The starting design was a 118-residue nanobody (VHH) modelled against a DNA-binding protein listed as transcriptional regulatory protein RcsB factor. It sat on a mostly helical patch, using both its CDRs and its framework. All structures and binding outcomes here came from computation, not measurement.

Target sequence: MTNEVIWTKLVLERFVQLANLTEEEEIVIRTLAAGWSRVKQAMELNISISGIDRIISRLRKKYDEVQRLDPILPPRKRSVYGRNPEETRE

Starting design: QVKLEESGGGLVQAGGSLRLSCAASGRSISTFTVGWFRQTPGKERELVAAIRWRDGSTHYADSVKGRFTISRDNAKSTVYLQMNSLKPEDTAVYYCAALDSPNNDLYWGPGTQVTVSS

Predicted starting complex, target first:
Amino acid sequence: MTNEVIWTKLVLERFVQLANLTEEEEIVIRTLAAGWSRVKQAMELNISISGIDRIISRLRKKYDEVQRLDPILPPRKRSVYGRNPEETRE
Amino acid sequence: QVKLEESGGGLVQAGGSLRLSCAASGRSISTFTVGWFRQTPGKERELVAAIRWRDGSTHYADSVKGRFTISRDNAKSTVYLQMNSLKPEDTAVYYCAALDSPNNDLYWGPGTQVTVSS
């Protein structure tokens, strides 16, 4: 999710406003937007790596739901045939 | 910049104890959070415990609470993991991690094997 959206202040605050996030989801997306790695999130927030991955999965779902309704939110960058040759990651 | 070396791993019977050490060298770690992760084959690394160097605050994975204790020795720039009441499911490679939180710089040790026999 870090490389899927350019997290400007406007985009982040708009997403948080629209998406009805839990406290845990909010701290995870805010630290992600601040450039924290999963390891930093785990060590500083006391959330397991797998726990962070589950939260990010829920955040992707919530983002796509609200993005359809708000032209300010960019669509998430996805792996698309031939569109981003440097995108080889999972 | 920062070099981490783990020690204290080995073979132990279930119910036993081990103490892992992670010695840091190279530069000051006063801004760091230092901790332990563990990994079994085919799985991602799991956070075990971490200590914030500045204030000594600690946190633990639920799976180890009450059994493991993380501590530090500021004079030696060393972090310890006291592992008590060991179980076979604690078997893993244990890695020391040091995170310079303000700069988002992360350092890993080479890892030490812990094997708990039933």

Numbering is sequential along each chain rather than by an antibody scheme, and residues are the binder's unless marked as the target's. Thr33, Phe37, Ala97 and Leu99 surrounded target Met43, while Phe37, Leu106 and Trp108 covered target Val39. Thr33, Arg52 and Ser101 made polar contacts with target Glu44, and the binder's own Glu44 formed a salt bridge with target Arg38.

## Candidate 1

In p.Val34Met/p.Ser101Leu/p.Asn103Tyr, the main contact replaced was CDR3 Ser101, which hydrogen-bonded to target Glu44 and, through its backbone, to target Lys40. Val34 only grazed target Met43, and Asn103 had no steady partner. Predicted binding suffered, and the starting design remained the parent. No reliable pose emerged, and no single mutation could be blamed.

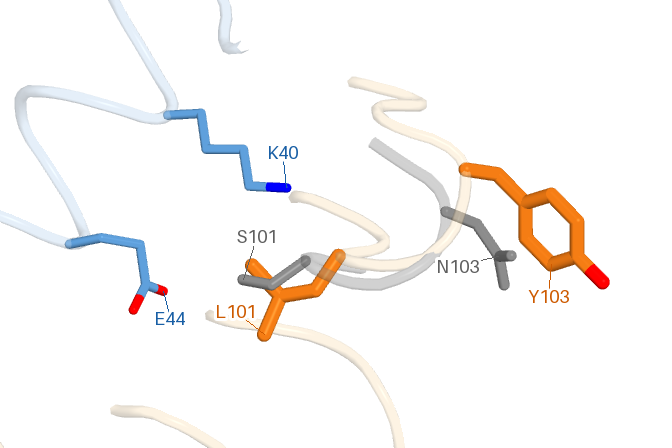
Close-up of p.Ser101Leu/p.Asn103Tyr with target Lys40 and Glu44, showing old side chains in gray, new ones in orange and target residues in blue. The close-ups each come from a single predicted structure, whose polar contacts are dashed; the description keeps to bonds found in a majority of the models.

## Candidate 2

The mutation p.Arg52Lys replaced the CDR2 arginine that formed a salt bridge with target Glu44. It was predicted to be neutral for binding and was not kept. Lysine made only marginal contact with that glutamate, but its positive charge may have preserved some attraction.

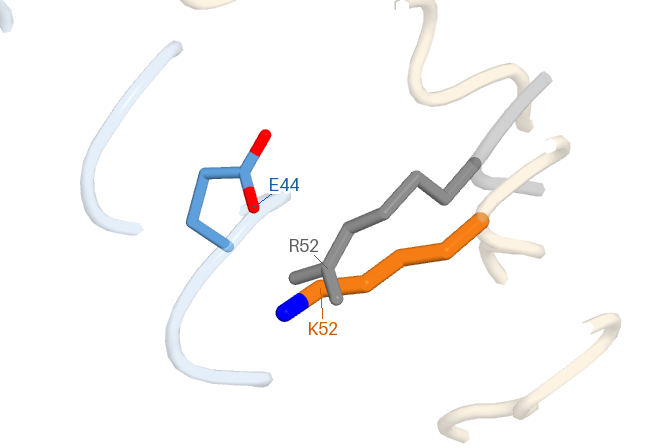
Close-up of p.Arg52Lys with target Glu44.

## Candidate 3

With p.Ala50Leu, a CDR2 side chain that scarcely reached target Met43 was enlarged. This helped computed binding, and the candidate became the parent.

Leu50 packed against the methionine, probably filling spare room around its nonpolar side chain. Glu46 gained contact with target Ile49, and Arg52 gained hydrogen bonds to the backbone of target Met43 and Glu44. Thr33 lost its bond to target Glu44, and Leu47 its packing on target Ala42.

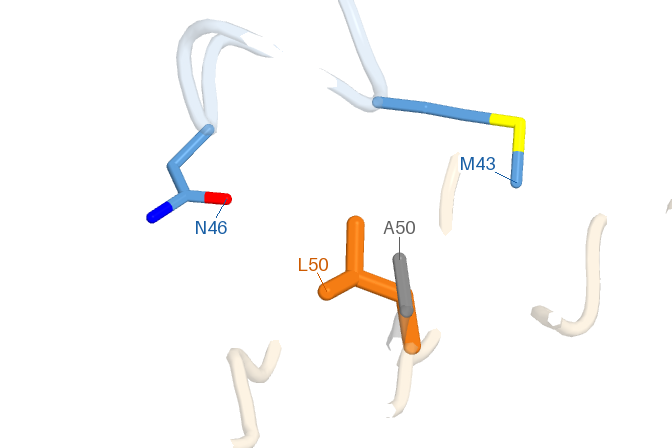
Close-up of p.Ala50Leu with target Met43 and Asn46.

## Candidate 4

The mutation p.Arg52Ser removed the arginine now hydrogen-bonded to target Asn46 and the backbone of target Met43 and Glu44. Modelled binding suffered greatly, so the parent stood. No dependable pose was found; serine was probably too short to reach those partners.

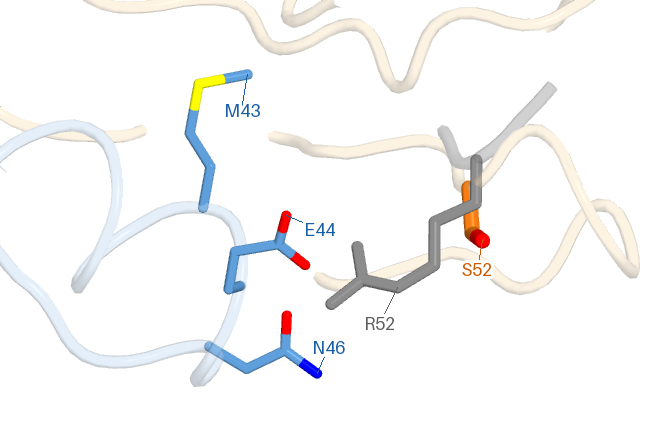
Close-up of p.Arg52Ser laid onto the parent's pose, with target Met43, Glu44 and Asn46.

## Candidate 5

In p.Ser101Thr, a methyl group was added to the serine bonded to target Lys40 and Glu44. The change was predicted to be highly detrimental and was dropped. Threonine still bonded to the glutamate but lacked the backbone bond to the lysine, suggesting that its branch disturbed the loop's fit.

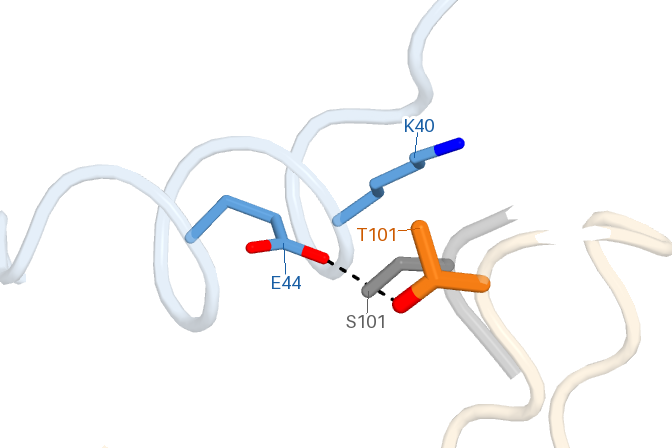
Close-up of p.Ser101Thr with target Lys40 and Glu44.

## Candidate 6

The set p.Arg52Tyr/p.Ser101Gly/p.Asn104Val replaced two residues that together hydrogen-bonded to target Lys40, Met43, Glu44 and Asn46, plus Asn104, which brushed target Lys40. It hurt computed binding badly and was discarded. The binder could not be placed with confidence. Loss of the arginine or a more flexible CDR3 may have contributed.

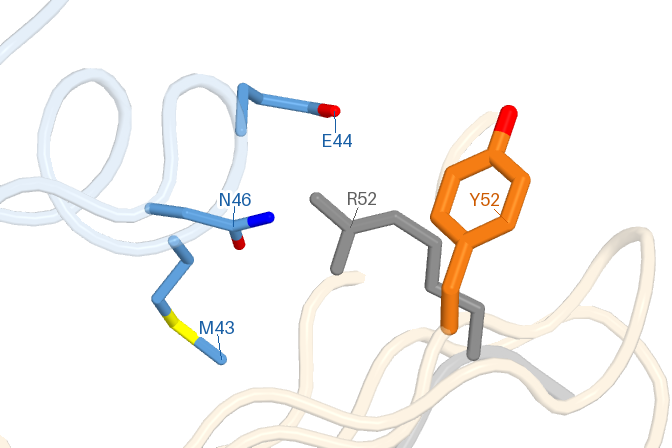
Close-up of p.Arg52Tyr laid onto the parent's pose, with target Met43, Glu44 and Asn46.

## Candidate 7

In p.Arg52Ser/p.Ala97Tyr/p.Leu106Phe, the hydrogen-bonding arginine was replaced along with Ala97, which lay against target Met43, and Leu106, against target Val39. Predicted binding suffered severely, leaving the parent unchanged. There was no convincing pose. Since p.Arg52Ser had been very damaging alone, the aromatic mutations could not be judged.

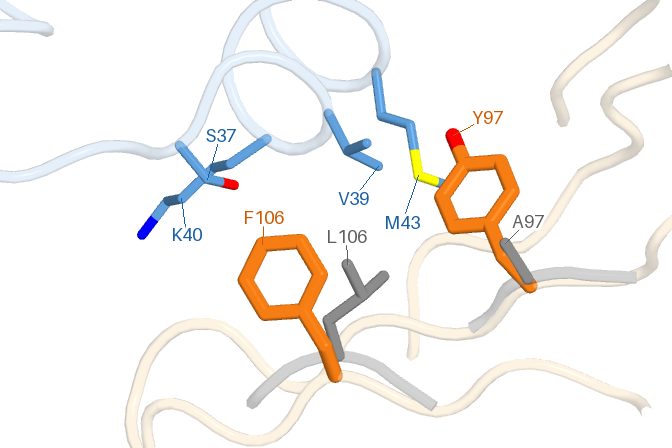
Close-up of p.Ala97Tyr/p.Leu106Phe laid onto the parent's pose, with target Ser37, Val39, Lys40 and Met43.

## Candidate 8

The set p.Thr33Val/p.Ser101Val/p.Asn104Leu swapped polar side chains for nonpolar ones. Thr33 had touched target Met43, Ser101 had bonded to target Lys40 and Glu44, and Asn104 had skimmed that lysine. It was predicted to be very detrimental and was rejected. The pose was uncertain, though valine at 101 shared the branching suspected with threonine.

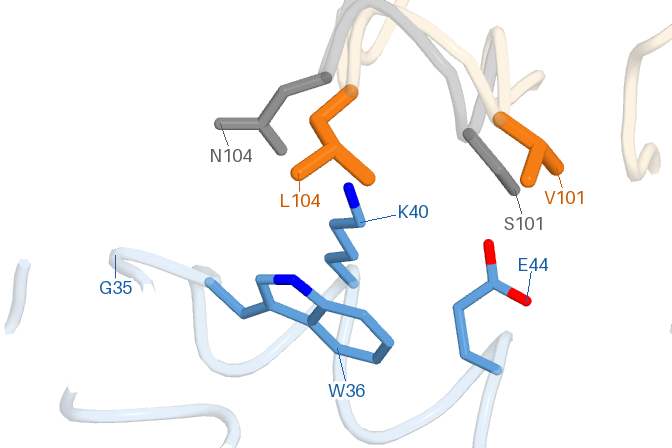
Close-up of p.Ser101Val/p.Asn104Leu laid onto the parent's pose, with target Gly35, Trp36, Lys40 and Glu44.

## Candidate 9

With p.Arg52Ile, a hydrocarbon side chain replaced the one bonded to target Asn46 and the nearby target backbone. This greatly hurt modelled binding, and arginine stayed. No trustworthy pose resulted, plausibly because isoleucine's side chain offered neither charge nor hydrogen-bond donors.

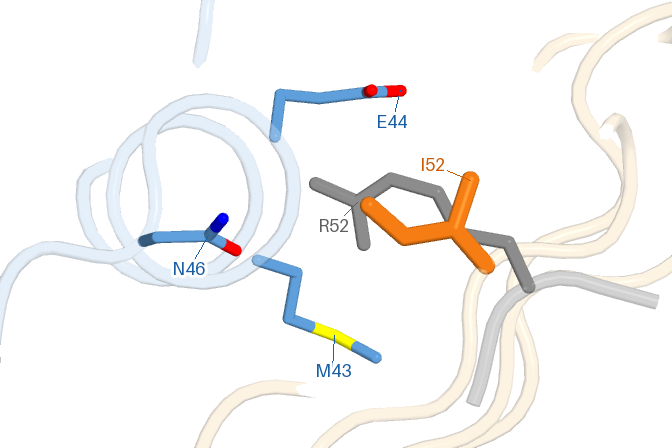
Close-up of p.Arg52Ile laid onto the parent's pose, with target Met43, Glu44 and Asn46.

## Candidate 10

The mutation p.Thr33Phe put an aromatic ring in CDR1, where threonine had rested on target Met43. Predicted binding fell sharply, and the parent was retained. The complex had no well-defined arrangement, perhaps because the ring was too bulky for the space beside the methionine.

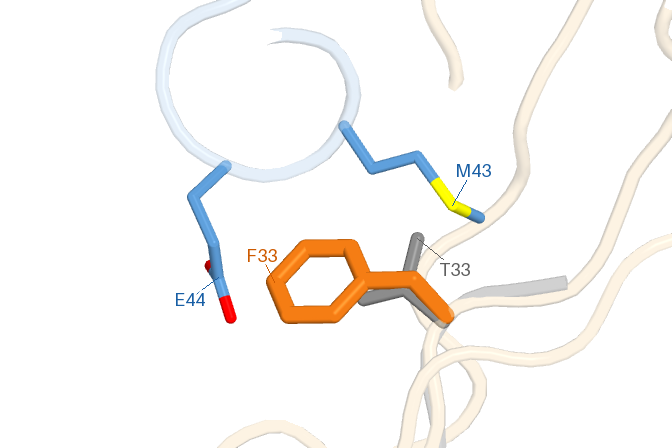
Close-up of p.Thr33Phe laid onto the parent's pose, with target Met43 and Glu44.

## Candidate 11

In p.Ser101Ala, the hydroxyl that bonded to target Glu44 was removed. This was predicted to be beneficial and was carried forward. Alanine kept the backbone bond to target Lys40 and packed against target Glu44, although Arg52 lost its bond to that glutamate's backbone. A compact fit apparently mattered more here than the hydroxyl.

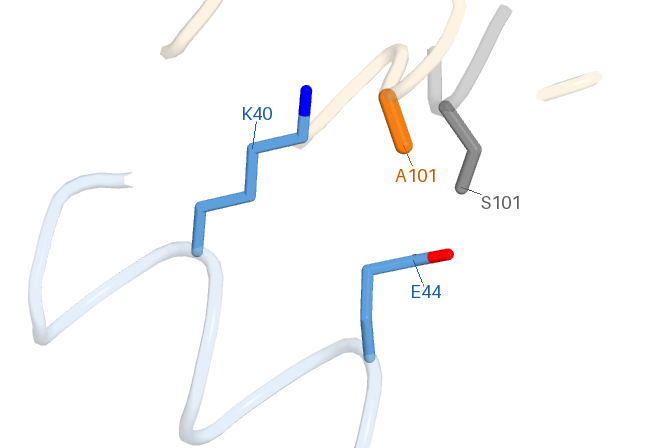
Close-up of p.Ser101Ala with target Lys40 and Glu44.

## Candidate 12

The mutation p.Leu106Val shortened a CDR3 side chain lying against target Val39. It hurt computed binding severely and was not adopted. Valine kept that contact, but packing was lost between Glu46 and target Ser48 and between Ala101 and target Glu44, possibly reflecting a shift in how the binder sat.

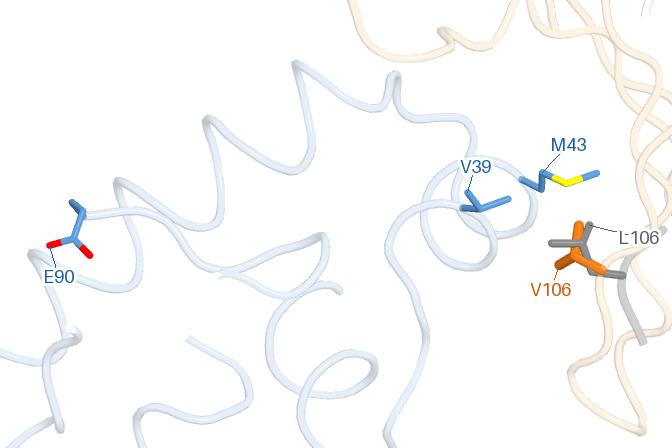
Close-up of p.Leu106Val with target Val39, Met43 and Glu90.

## Candidate 13

With p.Asn103Ser, a CDR3 residue lacking any steady target contact was changed. Modelled binding suffered greatly, and the parent stood. Serine found no stable partner either. Glu46 lost contacts with target Ser48 and Ser50, while Arg52 regained its bond to the backbone of target Glu44 and Asn104 packed against target Lys40. These mixed changes did not clearly explain the drop.

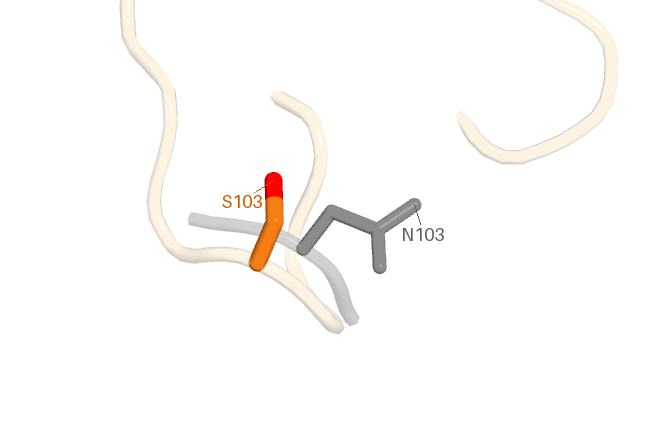
Close-up of p.Asn103Ser, with no target residue near enough to draw.

## Candidate 14

The mutation p.Asn104Ser shortened the CDR3 residue that lightly touched target Lys40. It was predicted to be strongly detrimental and was set aside. Serine gained a hydrogen bond to that lysine, and Arg52 one to the backbone of target Glu44. Lost packing, of Phe37 on target Ile49 and Glu46 on target Ser48, may have outweighed both.

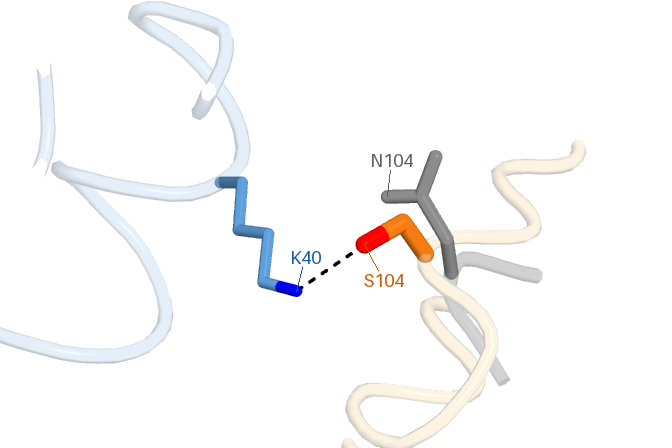
Close-up of p.Asn104Ser with target Lys40.

## Candidate 15

The set p.Thr33Ile/p.Asn104Ser/p.Leu106Val changed residues touching target Met43, Lys40 (faintly) and Val39, respectively. It helped predicted binding, and all three mutations entered the parent.

Ile33 packed against target Met43 and Glu44, Ser104 both bonded to and packed against target Lys40, and Val106 stayed on target Val39. At target Glu44, Arg52 traded its salt bridge for a bond to the backbone, and Ala101 lost its packing. Two of these mutations had been very unfavorable alone, so their effects appeared to depend on context. Isoleucine's added nonpolar surface may have helped, but it was never tested separately.

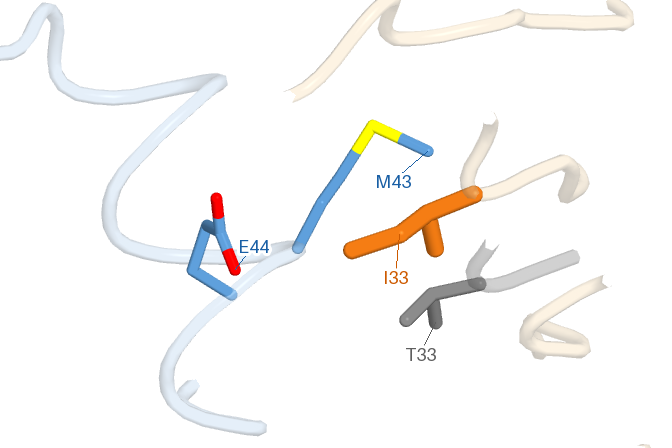
Close-up of p.Thr33Ile with target Met43 and Glu44.

## Candidate 16

The set p.Ile33Ser/p.Ala101Pro/p.Val106Leu replaced the isoleucine on target Met43 and Glu44, the alanine bonded to target Lys40, and the valine on target Val39. Computed binding suffered heavily, and the parent was kept. No reliable pose remained. Proline's lack of a backbone NH and serine's smaller packing surface were both plausible causes.

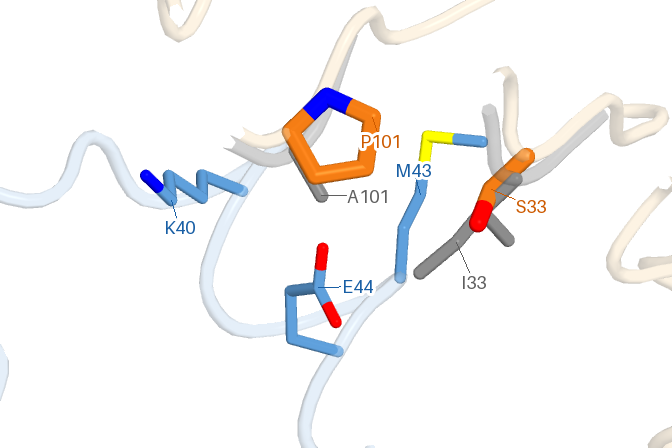
Close-up of p.Ile33Ser/p.Ala101Pro with target Lys40, Met43 and Glu44.

## Candidate 17

The mutation p.Val34Trp enlarged a CDR1 residue that only grazed target Met43. It was predicted to be detrimental and was dropped. Tryptophan made the same marginal contact, so the contacts did not explain the loss.

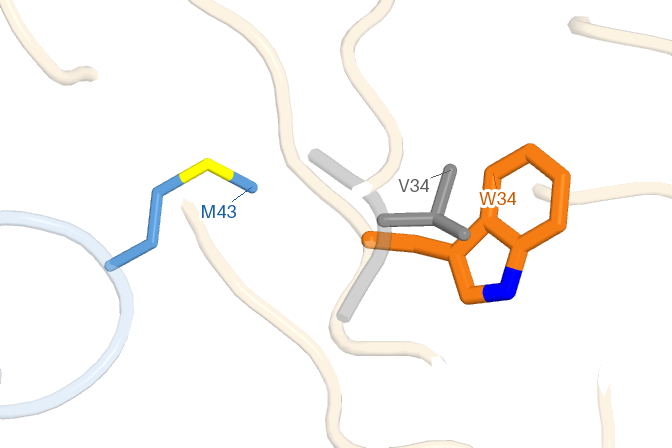
Close-up of p.Val34Trp with target Met43.

## Final design

Candidate 15 was the best overall, carrying p.Thr33Ile/p.Ala50Leu/p.Ser101Ala/p.Asn104Ser/p.Leu106Val. Its predicted binding was far better than the starting design's, and its interface was modelled with confidence.

Final sequence: QVKLEESGGGLVQAGGSLRLSCAASGRSISTFIVGWFRQTPGKERELVALIRWRDGSTHYADSVKGRFTISRDNAKSTVYLQMNSLKPEDTAVYYCAALDAPNSDVYWGPGTQVTVSS

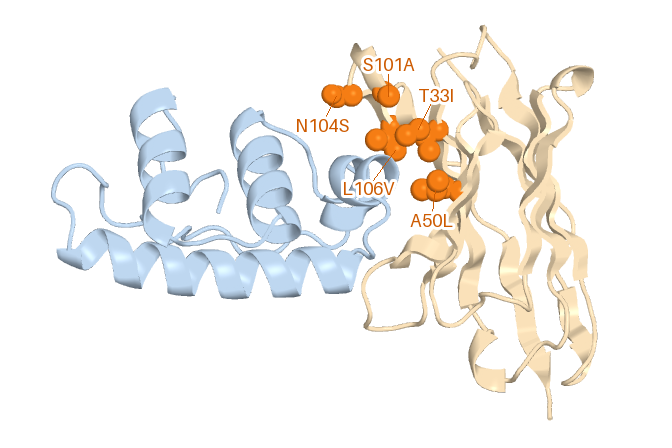
The whole final complex, with the target in pale blue, the binder in pale orange and side chains differing from the start as orange spheres.

## What the target wanted

The predictions favored a close nonpolar fit around two target residues. Ile33, Phe37, Leu50, Ala97 and Leu99 enclosed target Met43, and Phe37, Val106 and Trp108 covered target Val39. Leucine at 50 helped by itself, whereas Ile33, Ser104 and Val106 were supported only as a set.

Around that core, they favored a long, positively charged side chain at 52, where arginine bonded to target Asn46 and the target backbone, and lysine was tolerated in the starting design. Alanine suited 101, with its backbone bond to target Lys40 intact. The framework also took part, with the binder's Glu44 paired with target Arg38 and its Glu46 against target Ser48, Ile49 and Ser50.

The predictions disfavored short or nonpolar residues at 52, branching at 101, large aromatics at 33 and 34, and serine at 103, even though that position had no steady target contact.